Biochemist: What is the target, and where does the binder sit on it? The target is a DUF3168 domain-containing protein from Hyphomicrobiales, and the binder is a nanobody. Both chains are numbered sequentially from their first residue.

Target sequence: MIWDILIAKIEAAGLAAAGNDMFINDFPAEVDTGVMLKSPLAGIAIDPNLPGYYTPNLQIIVRHKDPVEGEKLAAKLNHILYVEAPERYEQTAERGAVQINIFRARSLPIRYPRQEGGSIEWSLNYSTSFTIQARS
Starting nanobody: QVQLVESGGGLVQAGGSLRLSCAASGYTFLIAKMGWYRQAPGKERELVAGIRKFTGGTYYADSVKGRFTISRDNAKNTVYLQMNSLKPEDTAVYYCAAVTLRTRRYDYWGQGTQVTVSS

Computed backbone of the complex, before any changes:
Amino acid sequence: MIWDILIAKIEAAGLAAAGNDMFINDFPAEVDTGVMLKSPLAGIAIDPNLPGYYTPNLQIIVRHKDPVEGEKLAAKLNHILYVEAPERYEQTAERGAVQINIFRARSLPIRYPRQEGGSIEWSLNYSTSFTIQARS
Amino acid sequence: QVQLVESGGGLVQAGGSLRLSCAASGYTFLIAKMGWYRQAPGKERELVAGIRKFTGGTYYADSVKGRFTISRDNAKNTVYLQMNSLKPEDTAVYYCAAVTLRTRRYDYWGQGTQVTVSS
């Protein structure tokens, strides 16, 4: 998966920090402001004719109490995560080398009603295309 | 399901140096940051140093700045604490701890390694 690449981009832009206000799959109840990277509920399809090639739709949830600041954060995330030309990333201890070909918003951010507790959430939905090589 | 194992503790004279290691295993891709806490007898645990997995950003308690250095070997999933210019007040059990991408708390801990600094 490419979570480490997205996390590093978001942290480098100063928009959120892993283990403080950026999480995967669960927002802790005590977090009023933050970013959650979410795995697709339907999973990621494997094409047996294209091993290591993936085209999932990915989701990021923005949470914020201030609707103006939440919209700004969502827009900044869309800007910094946008990929139209291939980006290459070296293998790590956890994954093989990655090439991201496409990462772009499918829609403008989708705002949900204010929750009890006062936070608002936005759904950011992305079309993506990437390869992950086998580790050497 | 992250396991942390510390090593490198021991007895050292004041002014000396020691290097602690913390090897992480299990679901290491979930680790967001790692840190070293210490606890002296009769005192509460205190965060001594920390390092972020994805950017390498570091934190140090004021009492150790300039003397201790935290570093990470991403290939080995291991974090090091280089402790220089040791003082008797650095005597404590040192614990490695980790925060994952699921909470903002240090939820995973090693068993600790004793560091004793003699005068």

Structural biologist: DUF marks a domain of unknown function, so the surface itself has to guide us. The site joins a helical face (Trp3, Asp4, Ile7, Ala8, Glu11), a strand (Met22 to Ile24) and loops carrying Ala18, Gly19, Asn20, Pro28, Glu30, Val31 and Glu94. It is a greasy patch edged with acids. The nanobody's CDR2 lies over the helix, and its CDR3 reaches the strand and loops. Everything here, structures and binding effects alike, is computed by a structure prediction model that scores the interface; nothing was measured.

Biochemist: Step 1 pairs F54Y in CDR2 with V99T in CDR3. In the parent, Phe54 packs against the target's Asp4, Ile7 and Ala18, and Val99 against its Gly19. What happens?

Structural biologist: The pair comes out behind in the prediction, so the parent stays. Tyr54 keeps the old packing and adds Ala8, but Thr99 holds no steady contact, and the binder's Arg105 loses its salt bridge with Glu30. Those lost contacts may explain the result, though the two mutations can't be separated.

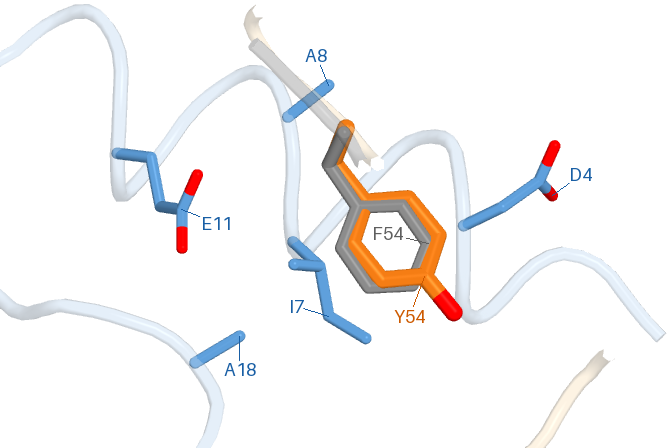
Close-up of F54Y, with the old side chain gray, the new one orange and target residues Asp4, Ile7, Ala8, Glu11 and Ala18 blue. Each close-up shows one of several predicted models, with close polar atoms joined by dashes; the text follows the consensus of the predictions, so the two can differ.

Biochemist: Step 2 takes two positive residues that each form a salt bridge: Lys53 in CDR2 with Glu94, and Arg105 in CDR3 with Glu30. The mutations are K53Y and R105K.

Structural biologist: A large predicted loss; the parent is unchanged. The model settles on no reliable placement for either new side chain. Lys105 keeps its positive charge, but Tyr53 has none to offer Glu94, which probably hurts.

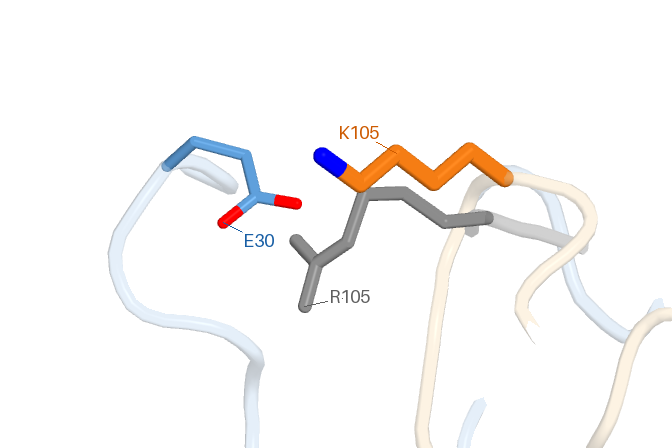
Close-up of R105K beside the target's Glu30.

Biochemist: Step 3 is F54M with R104L. Phe54 covers Asp4, Ile7 and Ala18, while the side chain of Arg104, in CDR3, hydrogen-bonds to the backbone of Asn20 and packs on that residue.

Structural biologist: This is predicted to be strongly deleterious, and the parent holds. Neither replacement is placed with confidence. Met is greasy too, but it lacks the flat aromatic ring, which may matter on this patch.

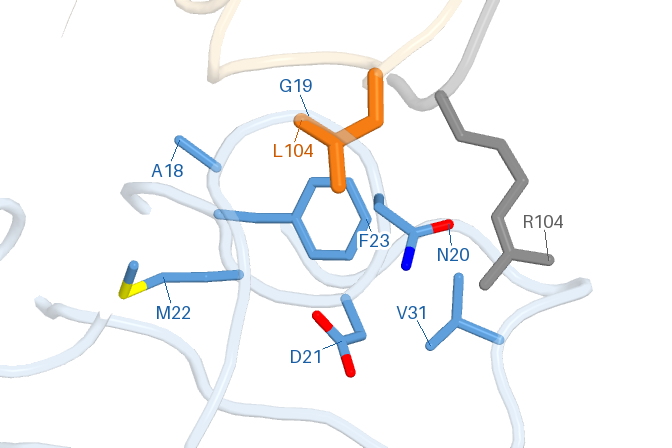
Close-up of R104L, the variant laid onto the earlier design's pose, with target residues Ala18, Gly19, Asn20, Asp21, Met22, Phe23 and Val31.

Biochemist: Step 4 combines K53S and L101R. Lys53 pairs with Glu94. Leu101, in CDR3, packs on Ile7, Ala18 and Ile24, and its backbone hydrogen-bonds to the backbone of Ile24.

Structural biologist: Far behind the parent in the prediction, so nothing carries forward. The modelled positions of Ser53 and Arg101 are both unreliable. Arg101 would push a charge among nonpolar side chains, a likely cost, while Ser53 gives up the charge facing Glu94.

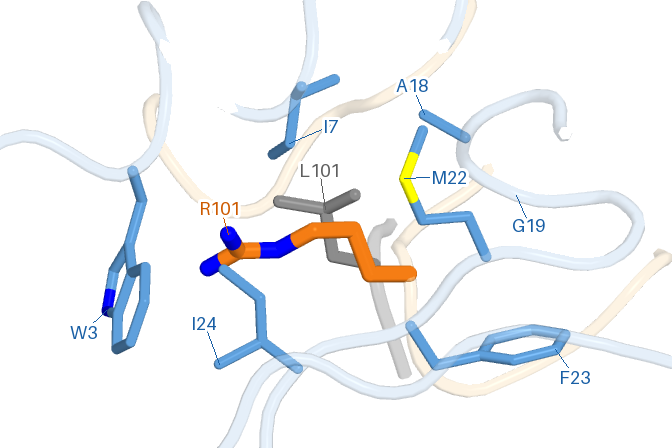
Close-up of L101R, the variant laid onto the earlier design's pose, with target residues Trp3, Ile7, Ala18, Gly19, Met22, Phe23 and Ile24.

Biochemist: Step 5 returns to F54M, now with T100I. Thr100, in CDR3, only grazes Gly19; Phe54 has the same contacts as before.

Structural biologist: Another large predicted loss, and the parent remains. Again neither new side chain finds a trustworthy position. Met54 has now appeared in two large losses with different partners, which fits a need for the ring but doesn't prove it.

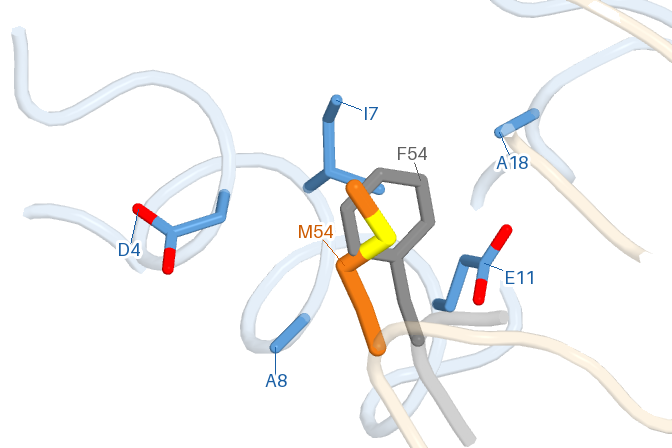
Close-up of F54M with target residues Asp4, Ile7, Ala8, Glu11 and Ala18.

Biochemist: Step 6 is K33I with R105Q. Lys33, in CDR1, makes slight contact with Gly19, and Arg105 holds its salt bridge with Glu30.

Structural biologist: A predicted gain, and this pair becomes the new parent. Ile33 lightly touches Ala18, and Gln105 has no steady contact. Elsewhere, the binder's Arg52 forms a salt bridge with Glu11, and Arg104 now packs on Phe23. Those gains may outweigh the lost Glu30 bridge, but the credit can't be divided.

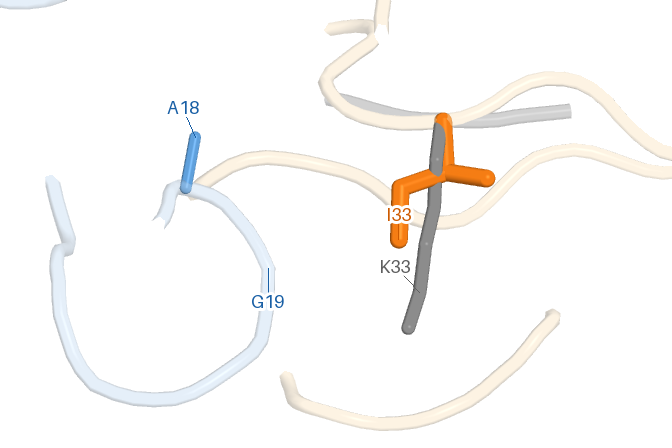
Close-up of K33I with target residues Ala18 and Gly19.

Biochemist: On that parent, step 7 makes F29K and T55I. Phe29, in CDR1, packs on Trp3, Asp4 and Ile24. Thr55, in CDR2, packs on Glu11 and hydrogen-bonds to it.

Structural biologist: The prediction puts this pair far behind, so the parent stands. Both new residues lack a dependable placement. Lys29 trades an aromatic ring for a charge beside Trp3 and Ile24, and Ile55 cannot hydrogen-bond to Glu11 through its side chain; either could contribute.

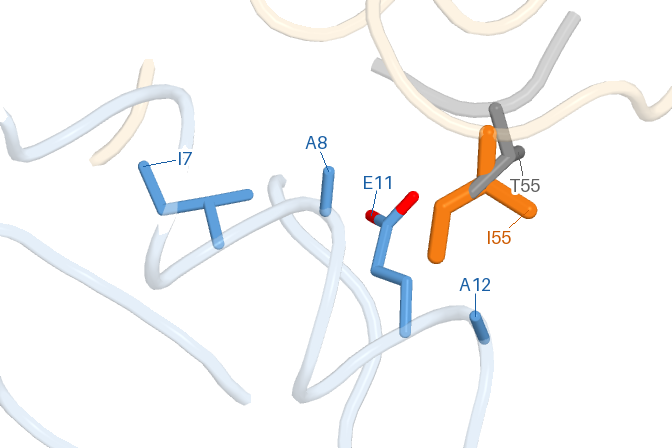
Close-up of T55I, the variant laid onto the earlier design's pose, with target residues Ile7, Ala8, Glu11 and Ala12.

Biochemist: Step 8 is I33K with T100S. Ile33 brushes Ala18, and Thr100 brushes Gly19.

Structural biologist: Strongly deleterious, by the prediction; the parent is kept. Ser100 retains the light touch on Gly19, while Lys33 has no steady contact. A charged residue gains little beside Ala18, but such slight contacts don't really explain so large a drop.

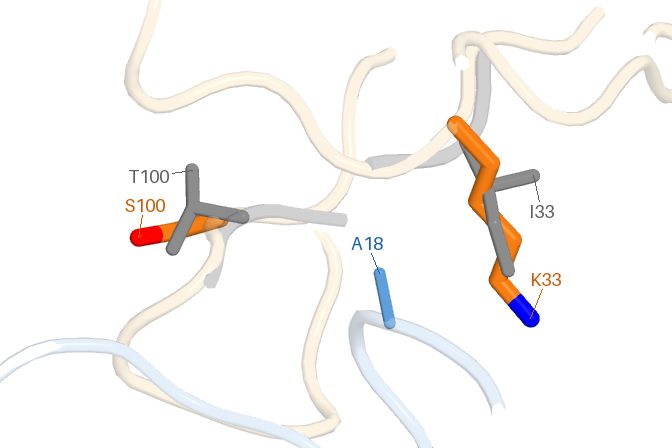
Close-up of T100S and I33K with the target's Ala18.

Biochemist: Step 9 changes Arg52 in CDR2 and Val99 in CDR3: R52M and V99S. Arg52 has its salt bridge with Glu11 and a side-chain hydrogen bond to the backbone of Ala18. Val99 packs on Gly19.

Structural biologist: Once more a large predicted loss, with no change of parent. The model can't place Met52 or Ser99 reliably. Met52 carries no charge to answer Glu11, a plausible part of the cause.

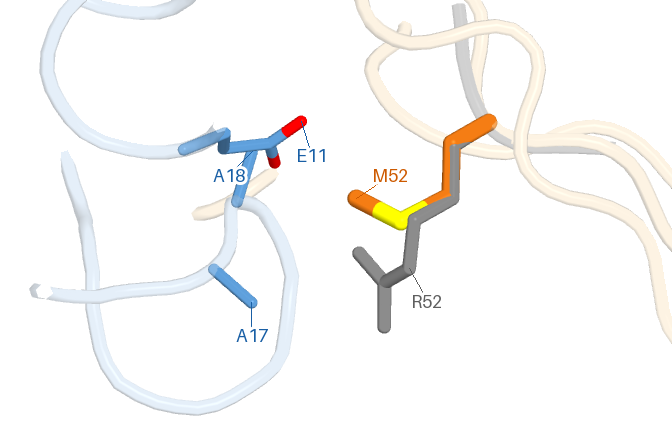
Close-up of R52M, the variant laid onto the earlier design's pose, with target residues Glu11, Ala17 and Ala18.

Biochemist: Step 10 is I33F and R104M. Ile33 still only skims Ala18. Arg104 hydrogen-bonds to the backbone of Asn20 and packs on Asn20, Phe23 and Val31.

Structural biologist: It falls far short of the parent in the prediction, and the parent survives. Neither side chain settles convincingly. Phe33 may simply be too bulky for its spot, though R104M could be equally to blame.

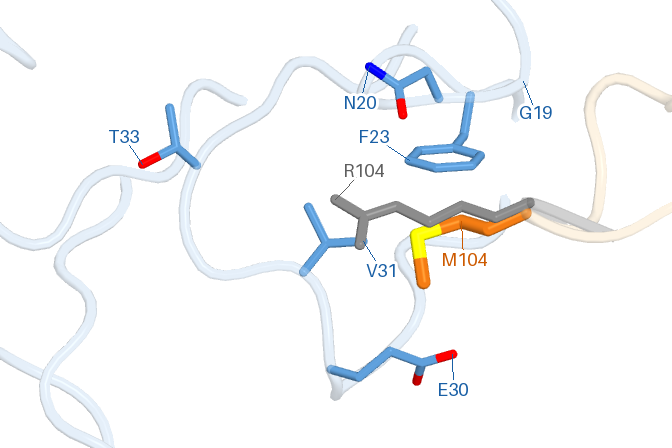
Close-up of R104M with target residues Gly19, Asn20, Phe23, Glu30, Val31 and Thr33.

Biochemist: Step 11 has V99K and R104P, both in CDR3. Val99 packs on Gly19; Arg104 has the contacts just described.

Structural biologist: The pair comes out ahead in the prediction and becomes the parent. Lys99 hydrogen-bonds to Asn20, and Pro104 packs on Phe23, Pro28, Glu30 and Val31. Two hydrogen bonds disappear, from Thr28 to Glu94 and from Arg52 to the backbone of Ala18. Compact, nonpolar Pro probably suits its greasy neighbors, but neither mutation was tested alone.

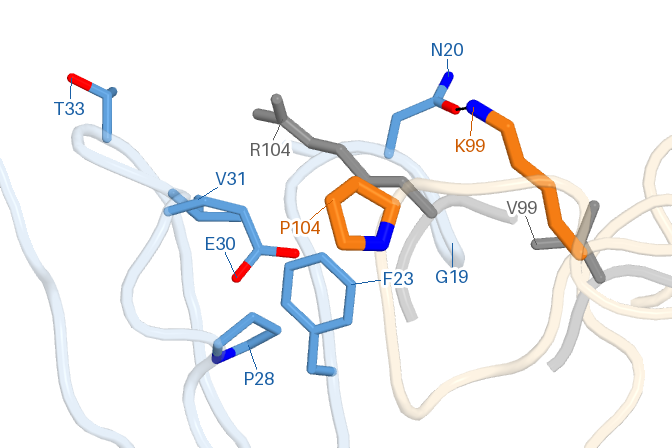
Close-up of R104P and V99K with target residues Gly19, Asn20, Phe23, Pro28, Glu30, Val31 and Thr33.

Biochemist: Step 12 tries I33Y with P104L. Ile33 has faint contact with Ala18 and Asn20, and Pro104 packs on the four residues you just named.

Structural biologist: A large predicted loss, so the parent stays. Leu104 keeps Phe23, Glu30 and Val31 but drops Pro28; Tyr33 has no steady contact. Thr28 even regains its hydrogen bond to Glu94. Tyr's bulk at 33 may hurt, yet the contacts don't account for the size of the loss.

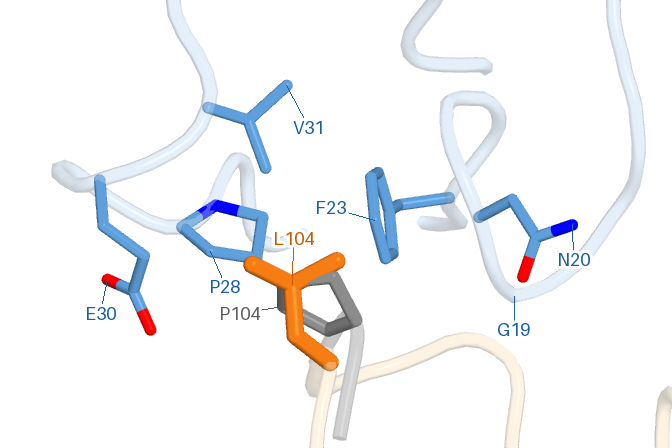
Close-up of P104L with target residues Gly19, Asn20, Phe23, Pro28, Glu30 and Val31.

Biochemist: Step 13 is F54V with K99R. Phe54 now packs on Asp4, Ile7, Ala8 and Ala18, and Lys99 hydrogen-bonds to Asn20.

Structural biologist: It is predicted to be deleterious, less drastically than the last pair, and the parent is retained. Arg99 keeps the hydrogen bond and adds packing on Gly19, and Arg52 recovers its bond to the backbone of Ala18. Val54, however, loses Ala18. Its smaller side chain probably covers the patch less well.

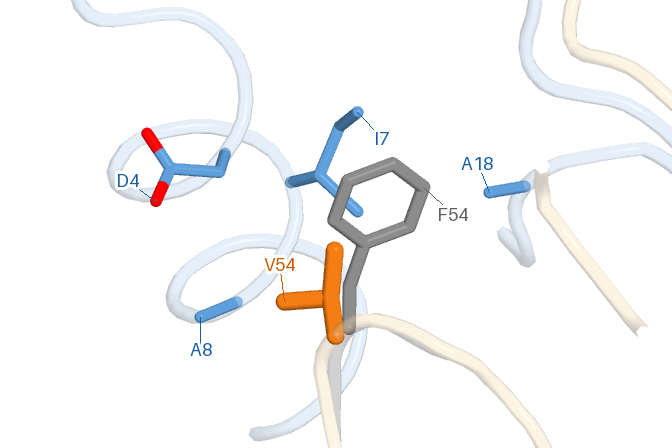
Close-up of F54V with target residues Asp4, Ile7, Ala8 and Ala18.

Biochemist: Step 14 keeps F54V but pairs it with T55V. Thr55 packs on Ala8 and Glu11 and hydrogen-bonds to Glu11.

Structural biologist: Again a predicted loss, and again the parent holds. Val54 keeps only Ile7 and Ala8. Val55 still packs on Glu11 but, without a hydroxyl, loses the hydrogen bond. Thr28 regains its bond to Glu94, which evidently isn't enough.

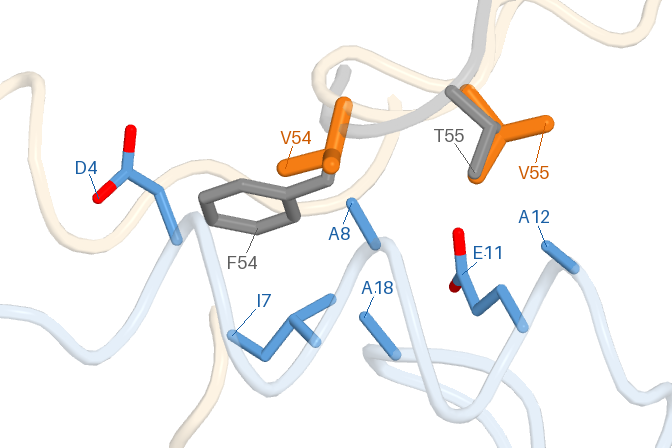
Close-up of F54V and T55V with target residues Asp4, Ile7, Ala8, Glu11, Ala12 and Ala18.

Biochemist: Step 15 is T28N with P104R. Thr28, in CDR1, has only marginal contact with Glu94, while Pro104 packs on Phe23, Pro28, Glu30 and Val31.

Structural biologist: The prediction drops sharply, and the parent is unchanged. Neither Asn28 nor Arg104 is confidently positioned. Arg104 did serve earlier parents, but there it sat alongside Val99, not Lys99; a second positive charge nearby may be unwelcome.

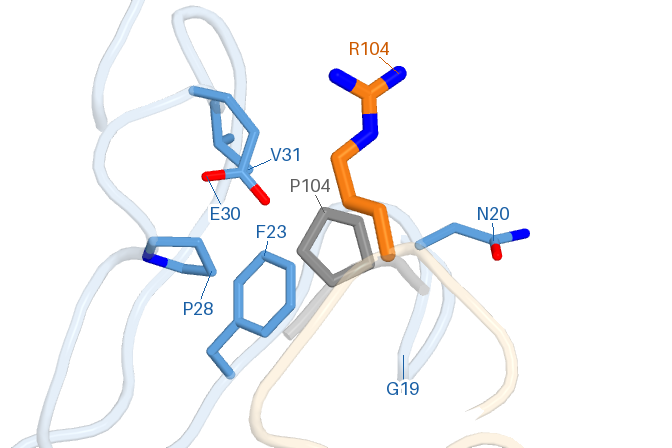
Close-up of P104R with target residues Gly19, Asn20, Phe23, Pro28, Glu30 and Val31.

Biochemist: Which design is best overall, then?

Structural biologist: The one from step 11, carrying K33I, V99K, R104P and R105Q. It is predicted to be far better than the start, with moderate confidence in its modelled interface, where Gln105 now hydrogen-bonds to Glu30.

Final nanobody: QVQLVESGGGLVQAGGSLRLSCAASGYTFLIAIMGWYRQAPGKERELVAGIRKFTGGTYYADSVKGRFTISRDNAKNTVYLQMNSLKPEDTAVYYCAAKTLRTPQYDYWGQGTQVTVSS

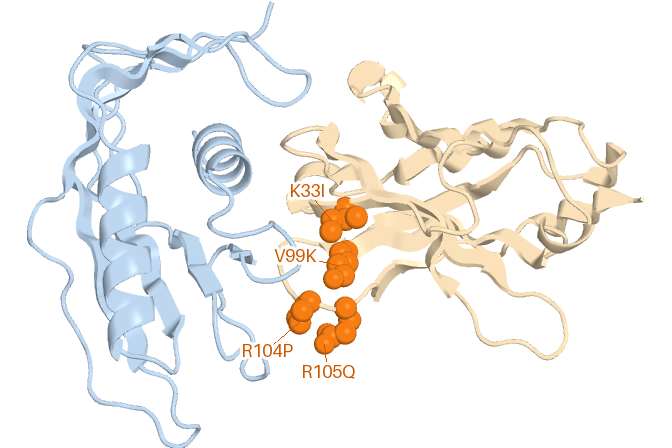
The whole final complex, with the target pale blue, the binder pale orange and the side chains that differ from the start shown as orange spheres.

Biochemist: What does this target want from a binder?

Structural biologist: The predictions favor a greasy core with polar contacts around it. At 54, Phe over the helix outdoes Tyr, Met and Val in every pairing tried, so keep a large, purely nonpolar ring. Leu101 and Phe29 fill the neighboring greasy surface, and putting a charge at either accompanied a large loss. Around them, Lys53 answers Glu94 and Thr55 hydrogen-bonds to Glu11; replacements lacking those abilities fared worse, always alongside another mutation.

Position 33 favors Ile over Lys, Phe or Tyr, though its contacts are too slight to say why. At 99, Lys reaching Asn20 looks useful, and at 104 compact Pro is favored beside Phe23 and Val31. Those two arrived together, so their shares are unknown. A salt bridge to Glu30 seems dispensable, since Gln105 replaces Arg in the best design. Above all, avoid charges in the greasy center and shrinking the side chain at 54.